The starting design was a 117-residue nanobody against a bacterial DNA-binding protein of the MmcQ/YjbR family. Nothing was tested at the bench: all structures and effects on binding were computed predictions.

Target sequence: MTLESLRKFCKKLPHVTEDVKWGNDLCFLIGGKMFAVASLDPTEGHAVAFKCTPEEFASLIEVEGIIPAPYMARNHWVLLERFDALRDAEIEAQVRKSYGLVKAKLTKRALMELEAPAKRGGAETRRRSTKKNKQSKAR

Starting nanobody: QLQLVESGGGLVQAGGSMRLSCAASGFTGNSVMGWHRQAPGKQRELVAKIYEEFTYYDDSVKGRFTISRDNTKNTVYLQMNSLKVEDTAVYYCAALLFRRGRLTRYWGQGTQVTVSS

Computed backbone of the complex, before any changes:
């Protein structure tokens, strides 16, 4: 598994977005919540982290090269030190499960926004600078 | 100034007990701490690790060894009971520190444990 092949896999999941956080972490998100995080910098000593069920968390941390994810272990996230700590199919299966676990905990509003029909005629929304007008007419 | 200093190794008879200590200075609570061992002619292997309430033990030591952590002293312990000749090795304290997106592994100098029959 490479970073690029992981990225391609994650993009096949519905409504996945990407964001770069903390300078060098490529985050994969569903409904604004992370379900997998990969290192963009090979010198950082880790490859990918994702959420697990409590049962799979307990078994995965027994694997050489897999640790409880720092700061996130109480939410049953694991961190792979290297992509070869699991077979490619196992990483893909676990990342798909992480996606499902995170999606299941989204708010009703967030879920409804993800599943809403796409708008027809998709013009891009431009952000405009707003100016404060100093003058107003009293009414 | 991250440092790991082991103590407590030595000679013990089979069936005996020994407690290893690893004083960690400069580490935060965001580290995975553990013990590895290297027997003569073998590769270094993970024995036990601890992060917060989560612990792991190699199958060869389950039920005999206990890892614990005293956060007030920044010290990790390995209580080794029912020792076997096969447990003879140099034991290394190790830490995996996650800081600013970087995972770095640190090693102690090692302490010899010798189990005589």
């Amino acid at each position: 598994m490479t970073l690029e092949s992981l990225r391609k896999f994650c993009k096949k999941l519905p409504h996945v977005t990407e964001d770069v956080k903390w300078g060098n972490d490529l985050c994969f998100l569903i409904g604004g919540k992370m379900f997998a995080v990969a290192s963009l910098d090979p010198t950082e000593g880790h490859a990918v982290a994702f959420k697990c069920t409590p049962e799979e968390f307990a078994s995965l941390i027994e694997v050489e090269g897999i640790i409880p994810a720092p700061y996130m272990a109480r939410n049953h996230w694991v961190l792979l030190e290297r992509f070869d700590a699991l077979r490619d199919a196992e990483i893909e299966a676990q990342v798909r499960k992480s996606y499902g676990l995170v999606k299941a905990k989204l708010t009703k509003r967030a879920l409804m926004e993800l599943e809403a029909p796409a708008k027809r005629g998709g013009a891009e929304t431009r952000r405009r600078s707003t100016k404060k007008n100093k003058q107003s007419k009293a009414r | 100034q991250l440092q790991l200093v082991e103590s407590g190794g030595g000679l013990v008879q089979a069936g005996g007990s020994m407690r290893l200590s690893c004083a960690a200075s400069g580490f935060t609570g965001n580290s995975v701490m553990g013990w590895h061992r290297q027997a003569p002619g073998k590769q270094r292997e993970l024995v036990a690790k601890i992060y917060e309430e989560f612990t792991y033990y190699d199958d060869s030591v389950k039920g005999r060894f206990t890892i614990s952590r005293d956060n007030t002293k920044n010290t990790v312990y390995l209580q080794m009971n029912s020792l076997k000749v096969e447990d003879t090795a140099v034991y290394y304290c190790a830490a995996l520190l996650f800081r600013r997106g970087r995972l770095t592994r640190y090693w102690g100098q090692g302490t010899q444990v010798t189990v005589s029959s």

Residues are numbered sequentially along each chain, not by an antibody scheme.

All three CDR loops met the target. In CDR1, N30 lay against target Y71 and hydrogen-bonded to it, while V32 touched target I67. In CDR2, K49 hydrogen-bonded to the target backbone at I61 and I66, and Y51 rested on target P68, P70 and A73 while bonding to the backbone of Y71. Binder E52 and E53 formed salt bridges with target R74, binder F54 sat against target F57, A73 and R74, and binder Y56 leaned on target E62.

In CDR3, L96, F98 and L103 together covered target G45, H46, I67, P70 and Y71. Binder G101, R102 and L103 hydrogen-bonded to target H46, T43 and E44, respectively, and binder R105 formed a salt bridge with target E81. Each mutant was built from the incumbent, the best design up to that point, and compared with it.

## Mutant 1: R105Y

R105Y, in CDR3, was predicted to destabilize the complex. The arginine had formed a salt bridge with target E81, whereas the tyrosine could not be placed reliably. Tyrosine can donate a hydrogen bond but has no positive charge, so loss of the ion pair was the likely cost.

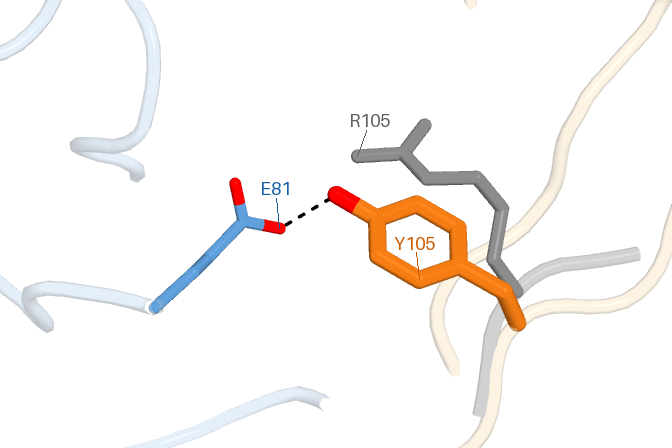
R105Y beside target E81, with the old side chain in gray, the new one in orange and the target in blue. Throughout, dashed lines are the polar contacts of just the one model drawn; only those that persist from model to model count as bonds in the text.

## Mutant 2: Y56N

Predicted binding was improved by Y56N in CDR2, and this mutant became the incumbent. Both tyrosine and asparagine lay against E62, on a target helix, while elsewhere binder N30 lost its hydrogen bond to target Y71. A small polar side chain may suit the acidic neighbor better than a ring, but the contacts did not explain the gain.

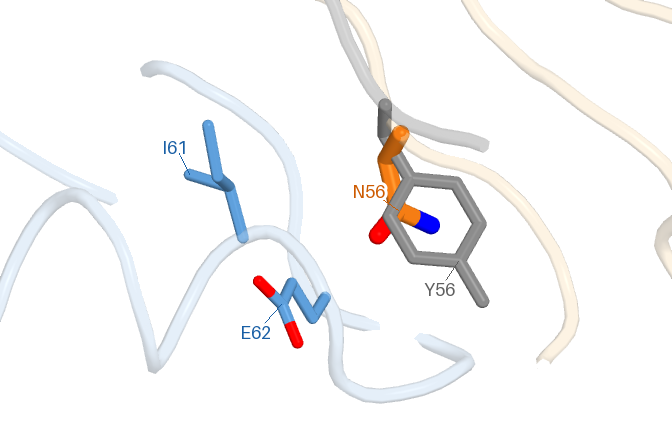
Y56N with target I61 and E62.

## Mutant 3: L103N

The CDR3 substitution L103N greatly reduced predicted binding. In the incumbent, leucine nestled among target G45, H46, I67 and E81; the position of the asparagine was uncertain. The two are similar in size, but an amide is costly to bury without hydrogen-bond partners and was probably a poor match for target I67.

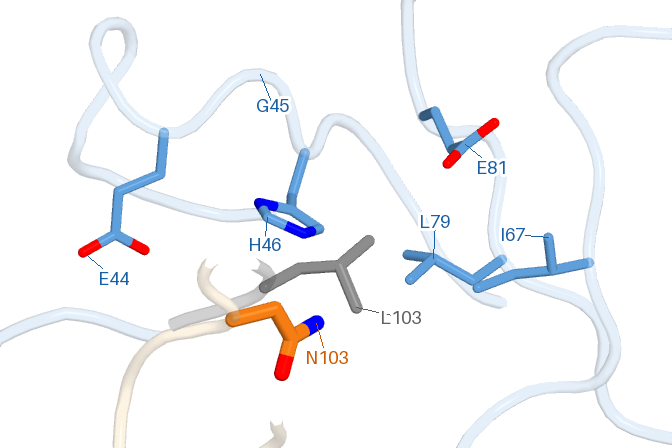
L103N among target E44, G45, H46, I67, L79 and E81.

## Mutant 4: R105H

R105H was predicted to destabilize the complex strongly. No dependable arrangement replaced the salt bridge from CDR3 to target E81. Histidine is shorter than arginine and mostly uncharged at neutral pH, so it probably lacked both the reach and the charge.

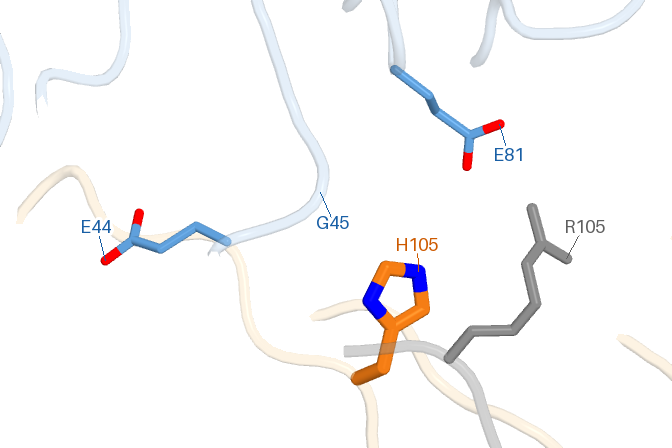
R105H with target E44, G45 and E81.

## Mutant 5: R105Q

With R105Q, predicted binding was reduced, and arginine stayed. Glutamine is long, flexible and polar, yet it had no well-defined placement where arginine had paired with target E81. Together with the tyrosine and histidine results, this suggested that hydrogen-bonding ability could not stand in for positive charge.

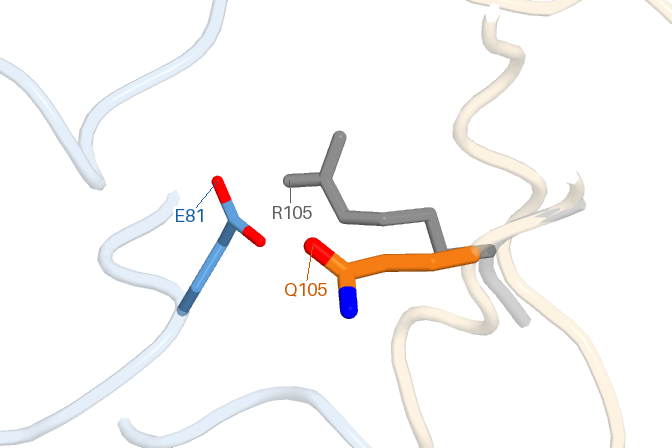
R105Q laid onto the incumbent's pose, beside target E81.

## Mutant 6: F98M

F98M, in CDR3, sharply reduced predicted binding. The phenylalanine had been seated against target H46, P70 and Y71, and the methionine's contacts could not be assigned with confidence. All of those target side chains are rings, which plausibly favor a flat aromatic partner over a flexible chain.

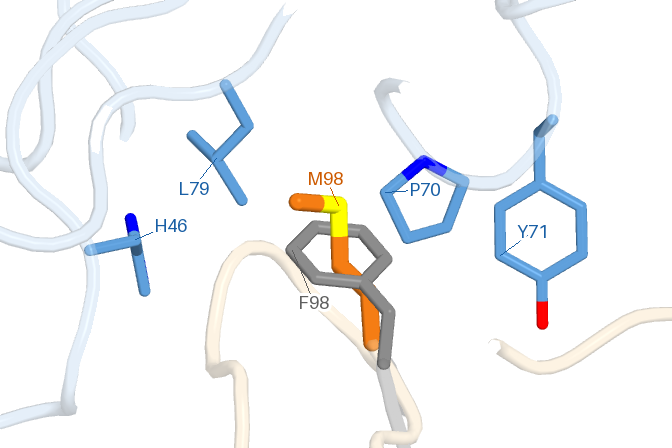
F98M with target H46, P70, Y71 and L79.

## Mutant 7: K49Y

A large destabilization was predicted for K49Y in CDR2. Lysine had hydrogen-bonded to the backbone of target I61 and I66, and no trustworthy geometry emerged for tyrosine. An ammonium group on a slender chain can serve neighboring carbonyl oxygens at once, something a rigid phenol probably could not reproduce.

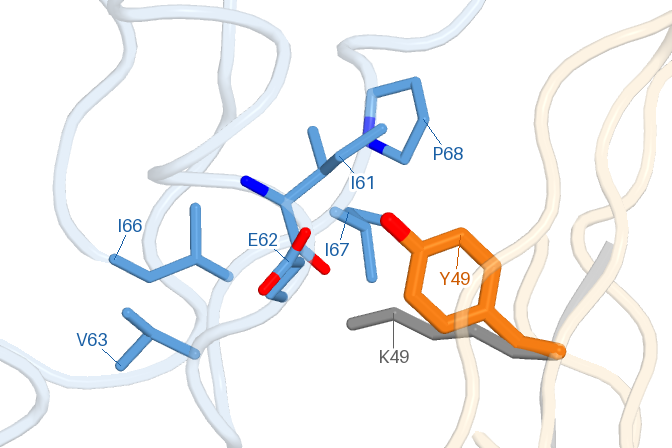
K49Y superimposed on the incumbent's pose, with target I61, E62, V63, I66, I67 and P68.

## Mutant 8: N30S

N30S, in CDR1, was predicted to stabilize the complex and was carried forward alongside Y56N. In the incumbent, the asparagine had simply rested against target Y71. Serine kept that contact and added a hydrogen bond to Y71 through its own backbone. The smaller side chain may have let the loop settle into a better position against the tyrosine.

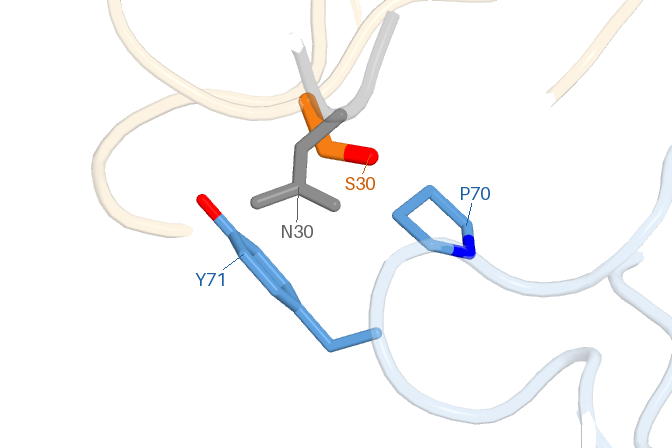
N30S next to target P70 and Y71.

## Mutant 9: K49W

Predicted binding was greatly reduced by K49W. The lysine's hydrogen bonds to the main chain of target I61 and I66 gave way to an uncertain arrangement. Tryptophan does carry a donor, but it is fixed in a large neutral ring that was probably too bulky to approach those backbone atoms.

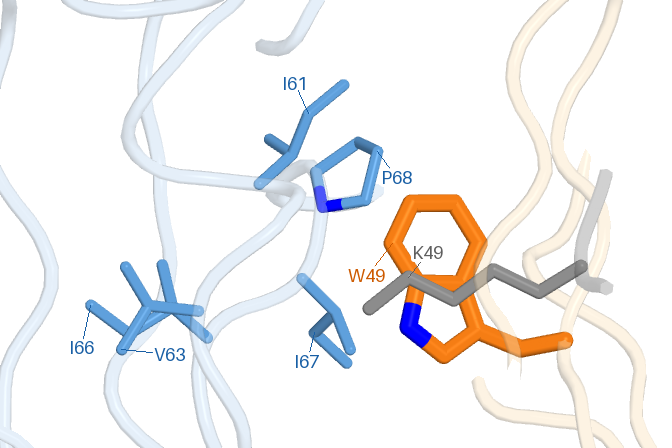
K49W with target I61, V63, I66, I67 and P68.

## Mutant 10: F98M

F98M, now made on the incumbent carrying N30S and Y56N, was again predicted to destabilize the complex severely. Methionine found no clear seat where the ring had met target H46, P70 and Y71. The added hydrogen bond from CDR1 to target Y71 apparently did not make the phenylalanine dispensable.

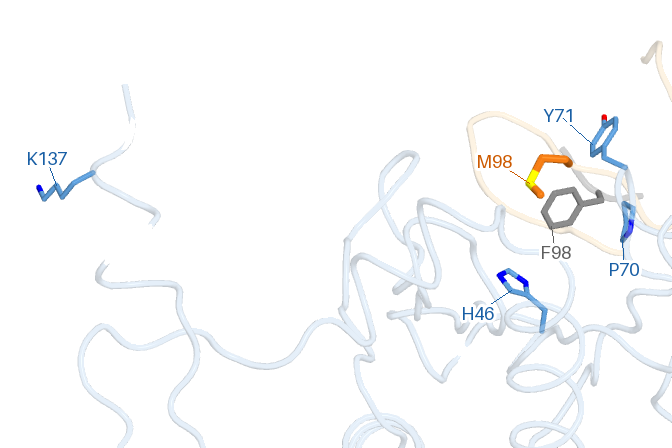
F98M with target H46, P70, Y71 and K137.

## Mutant 11: S30E

S30E improved predicted binding, so the incumbent now carried E30 and N56. Glutamate gave up the serine's backbone hydrogen bond to target Y71, but lay against target P70 as well as Y71. Elsewhere, binder E53 gained close contact with its salt-bridge partner, target R74. The longer side chain may have helped by covering more of the target loop; no salt bridge appeared for E30 itself.

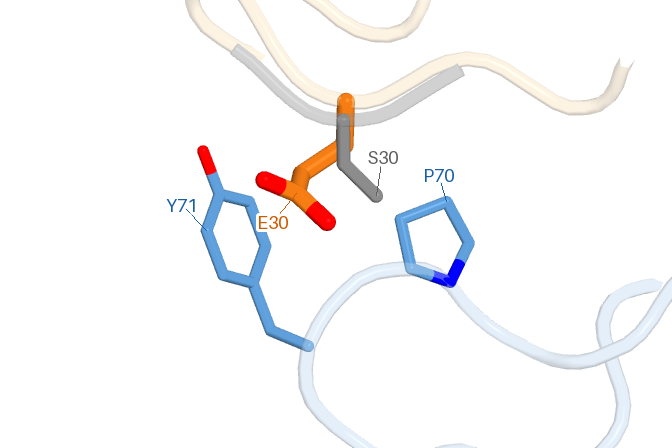
S30E beside target P70 and Y71.

## Mutant 12: L103N

On this incumbent, L103N once more caused a large reduction in predicted binding. Leucine had touched target H46, I67 and E81 and shared a backbone-to-backbone hydrogen bond with target E44. Asparagine could in principle keep such a bond, yet it was not reliably positioned, which pointed to the nonpolar side chain as the important feature.

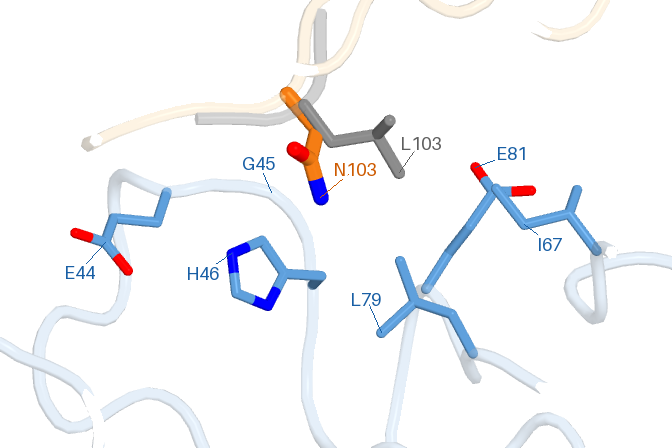
L103N laid onto the incumbent's pose, among target E44, G45, H46, I67, L79 and E81.

## Mutant 13: K49M

K49M was predicted to destabilize the complex greatly. Methionine resembles lysine in length and flexibility but cannot donate hydrogen bonds to the backbone of target I61 and I66, and its placement remained unresolved. Bulk alone therefore seemed an incomplete explanation for the aromatic mutants at this position, since every replacement also removed the charged amine.

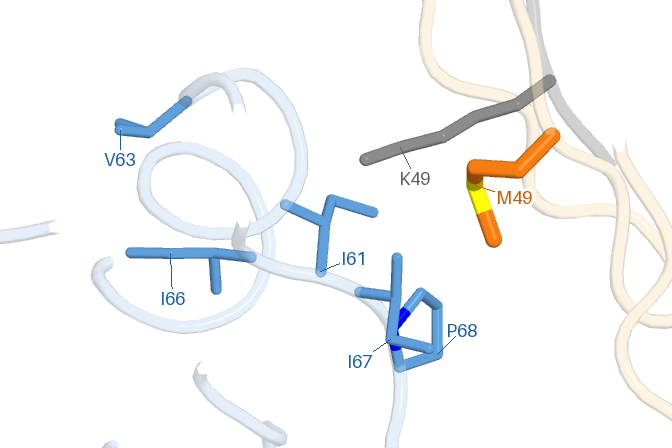
K49M near target I61, V63, I66, I67 and P68.

## Mutant 14: F98V

Predicted binding was much reduced with F98V. Valine is hydrophobic but short and branched, and it could not be located with confidence. It probably could not span target H46, P70 and Y71 as phenylalanine had. As with methionine, nonpolar character alone appeared insufficient.

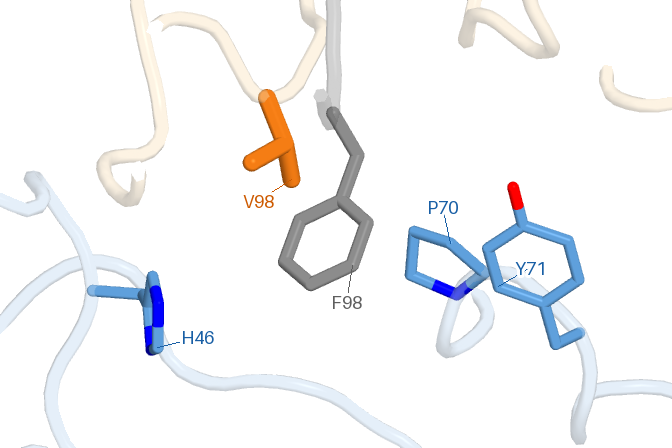
F98V overlaid on the incumbent's pose, with target H46, P70 and Y71.

## Mutant 15: R102H

R102H, in CDR3, reduced predicted binding and was not kept. Arginine had hydrogen-bonded to both the side chain and the backbone of target T43 while lying along target E44. Histidine preserved only the contact with E44. The likely cost was the lost bonding to T43, perhaps with weaker attraction to this acidic stretch.

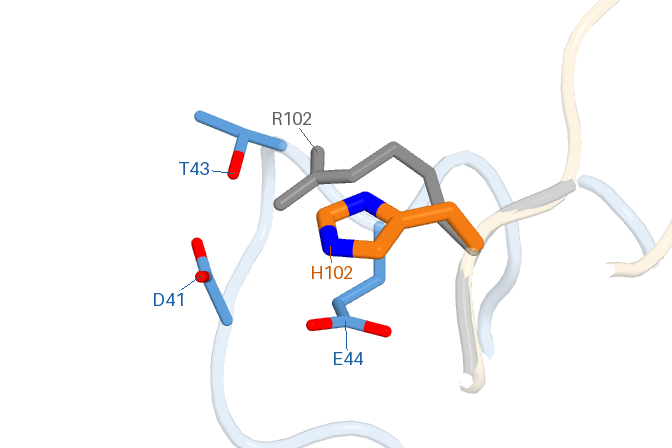
R102H with target D41, T43 and E44.

## Mutant 16: F54M

The CDR2 substitution F54M was predicted to be strongly destabilizing. Phenylalanine had fitted against F57 on a target helix and A73 and R74 on a target loop, while the modelled methionine was too uncertain to interpret. A rigid ring can engage both another aromatic and the flank of an arginine, and methionine probably filled that space less well.

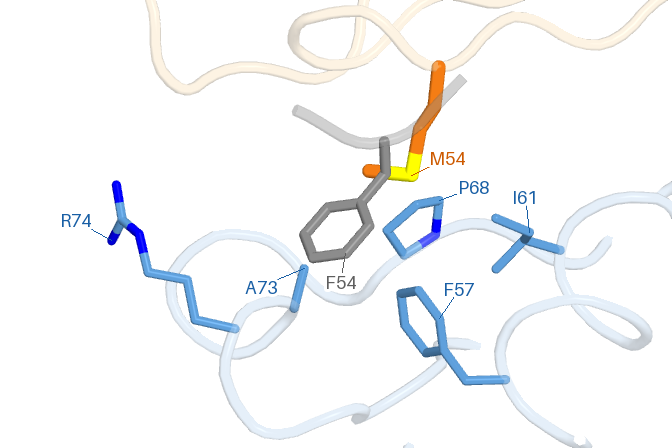
F54M among target F57, I61, P68, A73 and R74.

## Mutant 17: K49W

K49W, repeated with binder E30 in place, again reduced predicted binding by a wide margin. The incumbent's lysine still bonded to the backbone of target I61 and I66, and tryptophan again had no settled position. The change in CDR1 seemed to do nothing to relax this site's preference.

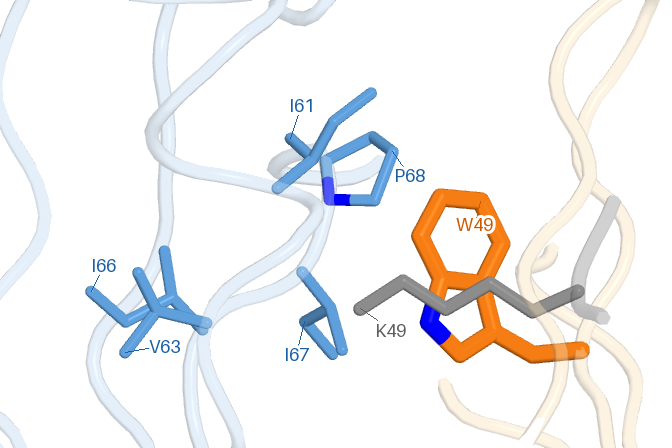
K49W beside target I61, V63, I66, I67 and P68.

## Mutant 18: F98M

Made alongside E30 and N56, F98M was predicted to destabilize the complex heavily, and the incumbent stood. The ring's contacts with target H46, P70 and Y71 had no reliable counterpart in the mutant. The same result with asparagine, serine or glutamate at binder position 30 strengthened the inference that the ring itself mattered.

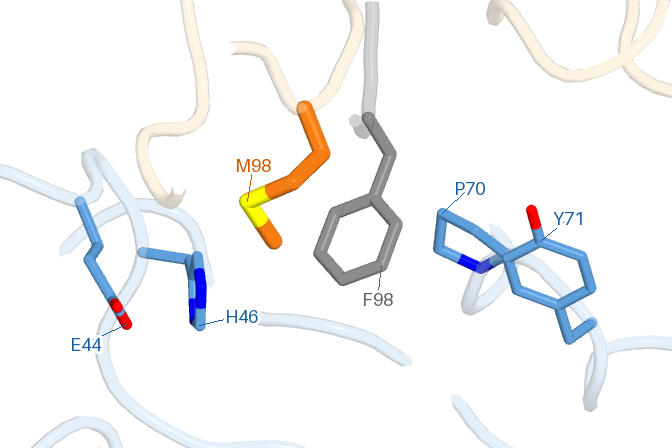
F98M laid onto the incumbent's pose, with target E44, H46, P70 and Y71.

## The final design and what the target favors

The best design overall was mutant 11: QLQLVESGGGLVQAGGSMRLSCAASGFTGESVMGWHRQAPGKQRELVAKIYEEFTNYDDSVKGRFTISRDNTKNTVYLQMNSLKVEDTAVYYCAALLFRRGRLTRYWGQGTQVTVSS

It differed from the start by Y56N and N30E, the latter reached through serine. Its predicted binding was greatly improved over the starting design, although confidence in the modelled interface was only moderate. The binder's framework also approached target E62, with K62 forming a salt bridge to it and D59 placing a like charge nearby.

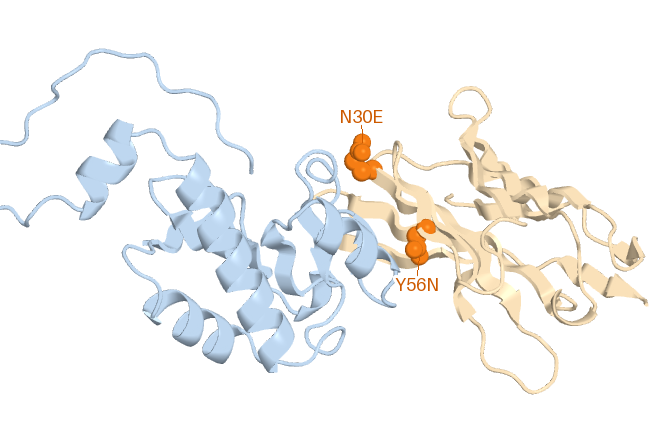
The whole final complex, with the target in pale blue, the binder in pale orange and the side chains changed by N30E and Y56N as orange spheres.

The predictions favored a binder anchored by CDR2 and CDR3. In CDR2, that meant lysine at 49 for the backbone of target I61 and I66, and phenylalanine at 54 for target F57, A73 and R74. In CDR3, it meant phenylalanine at 98 against target H46, P70 and Y71, leucine at 103 against target H46 and I67, and arginines at 102 and 105 to reach target T43 and E81. Binder V32, Y51, E52, E53, L96 and G101 also made contacts but were never varied, so their importance remained untested.

The gains came at binder positions 30 and 56, where the predictions preferred glutamate along target P70 and Y71, and a small amide over tyrosine beside target E62. They argued against exchanging the interface phenylalanines for nonaromatic side chains, making L103 polar, or removing the long, positively charged donors at 49, 102 and 105.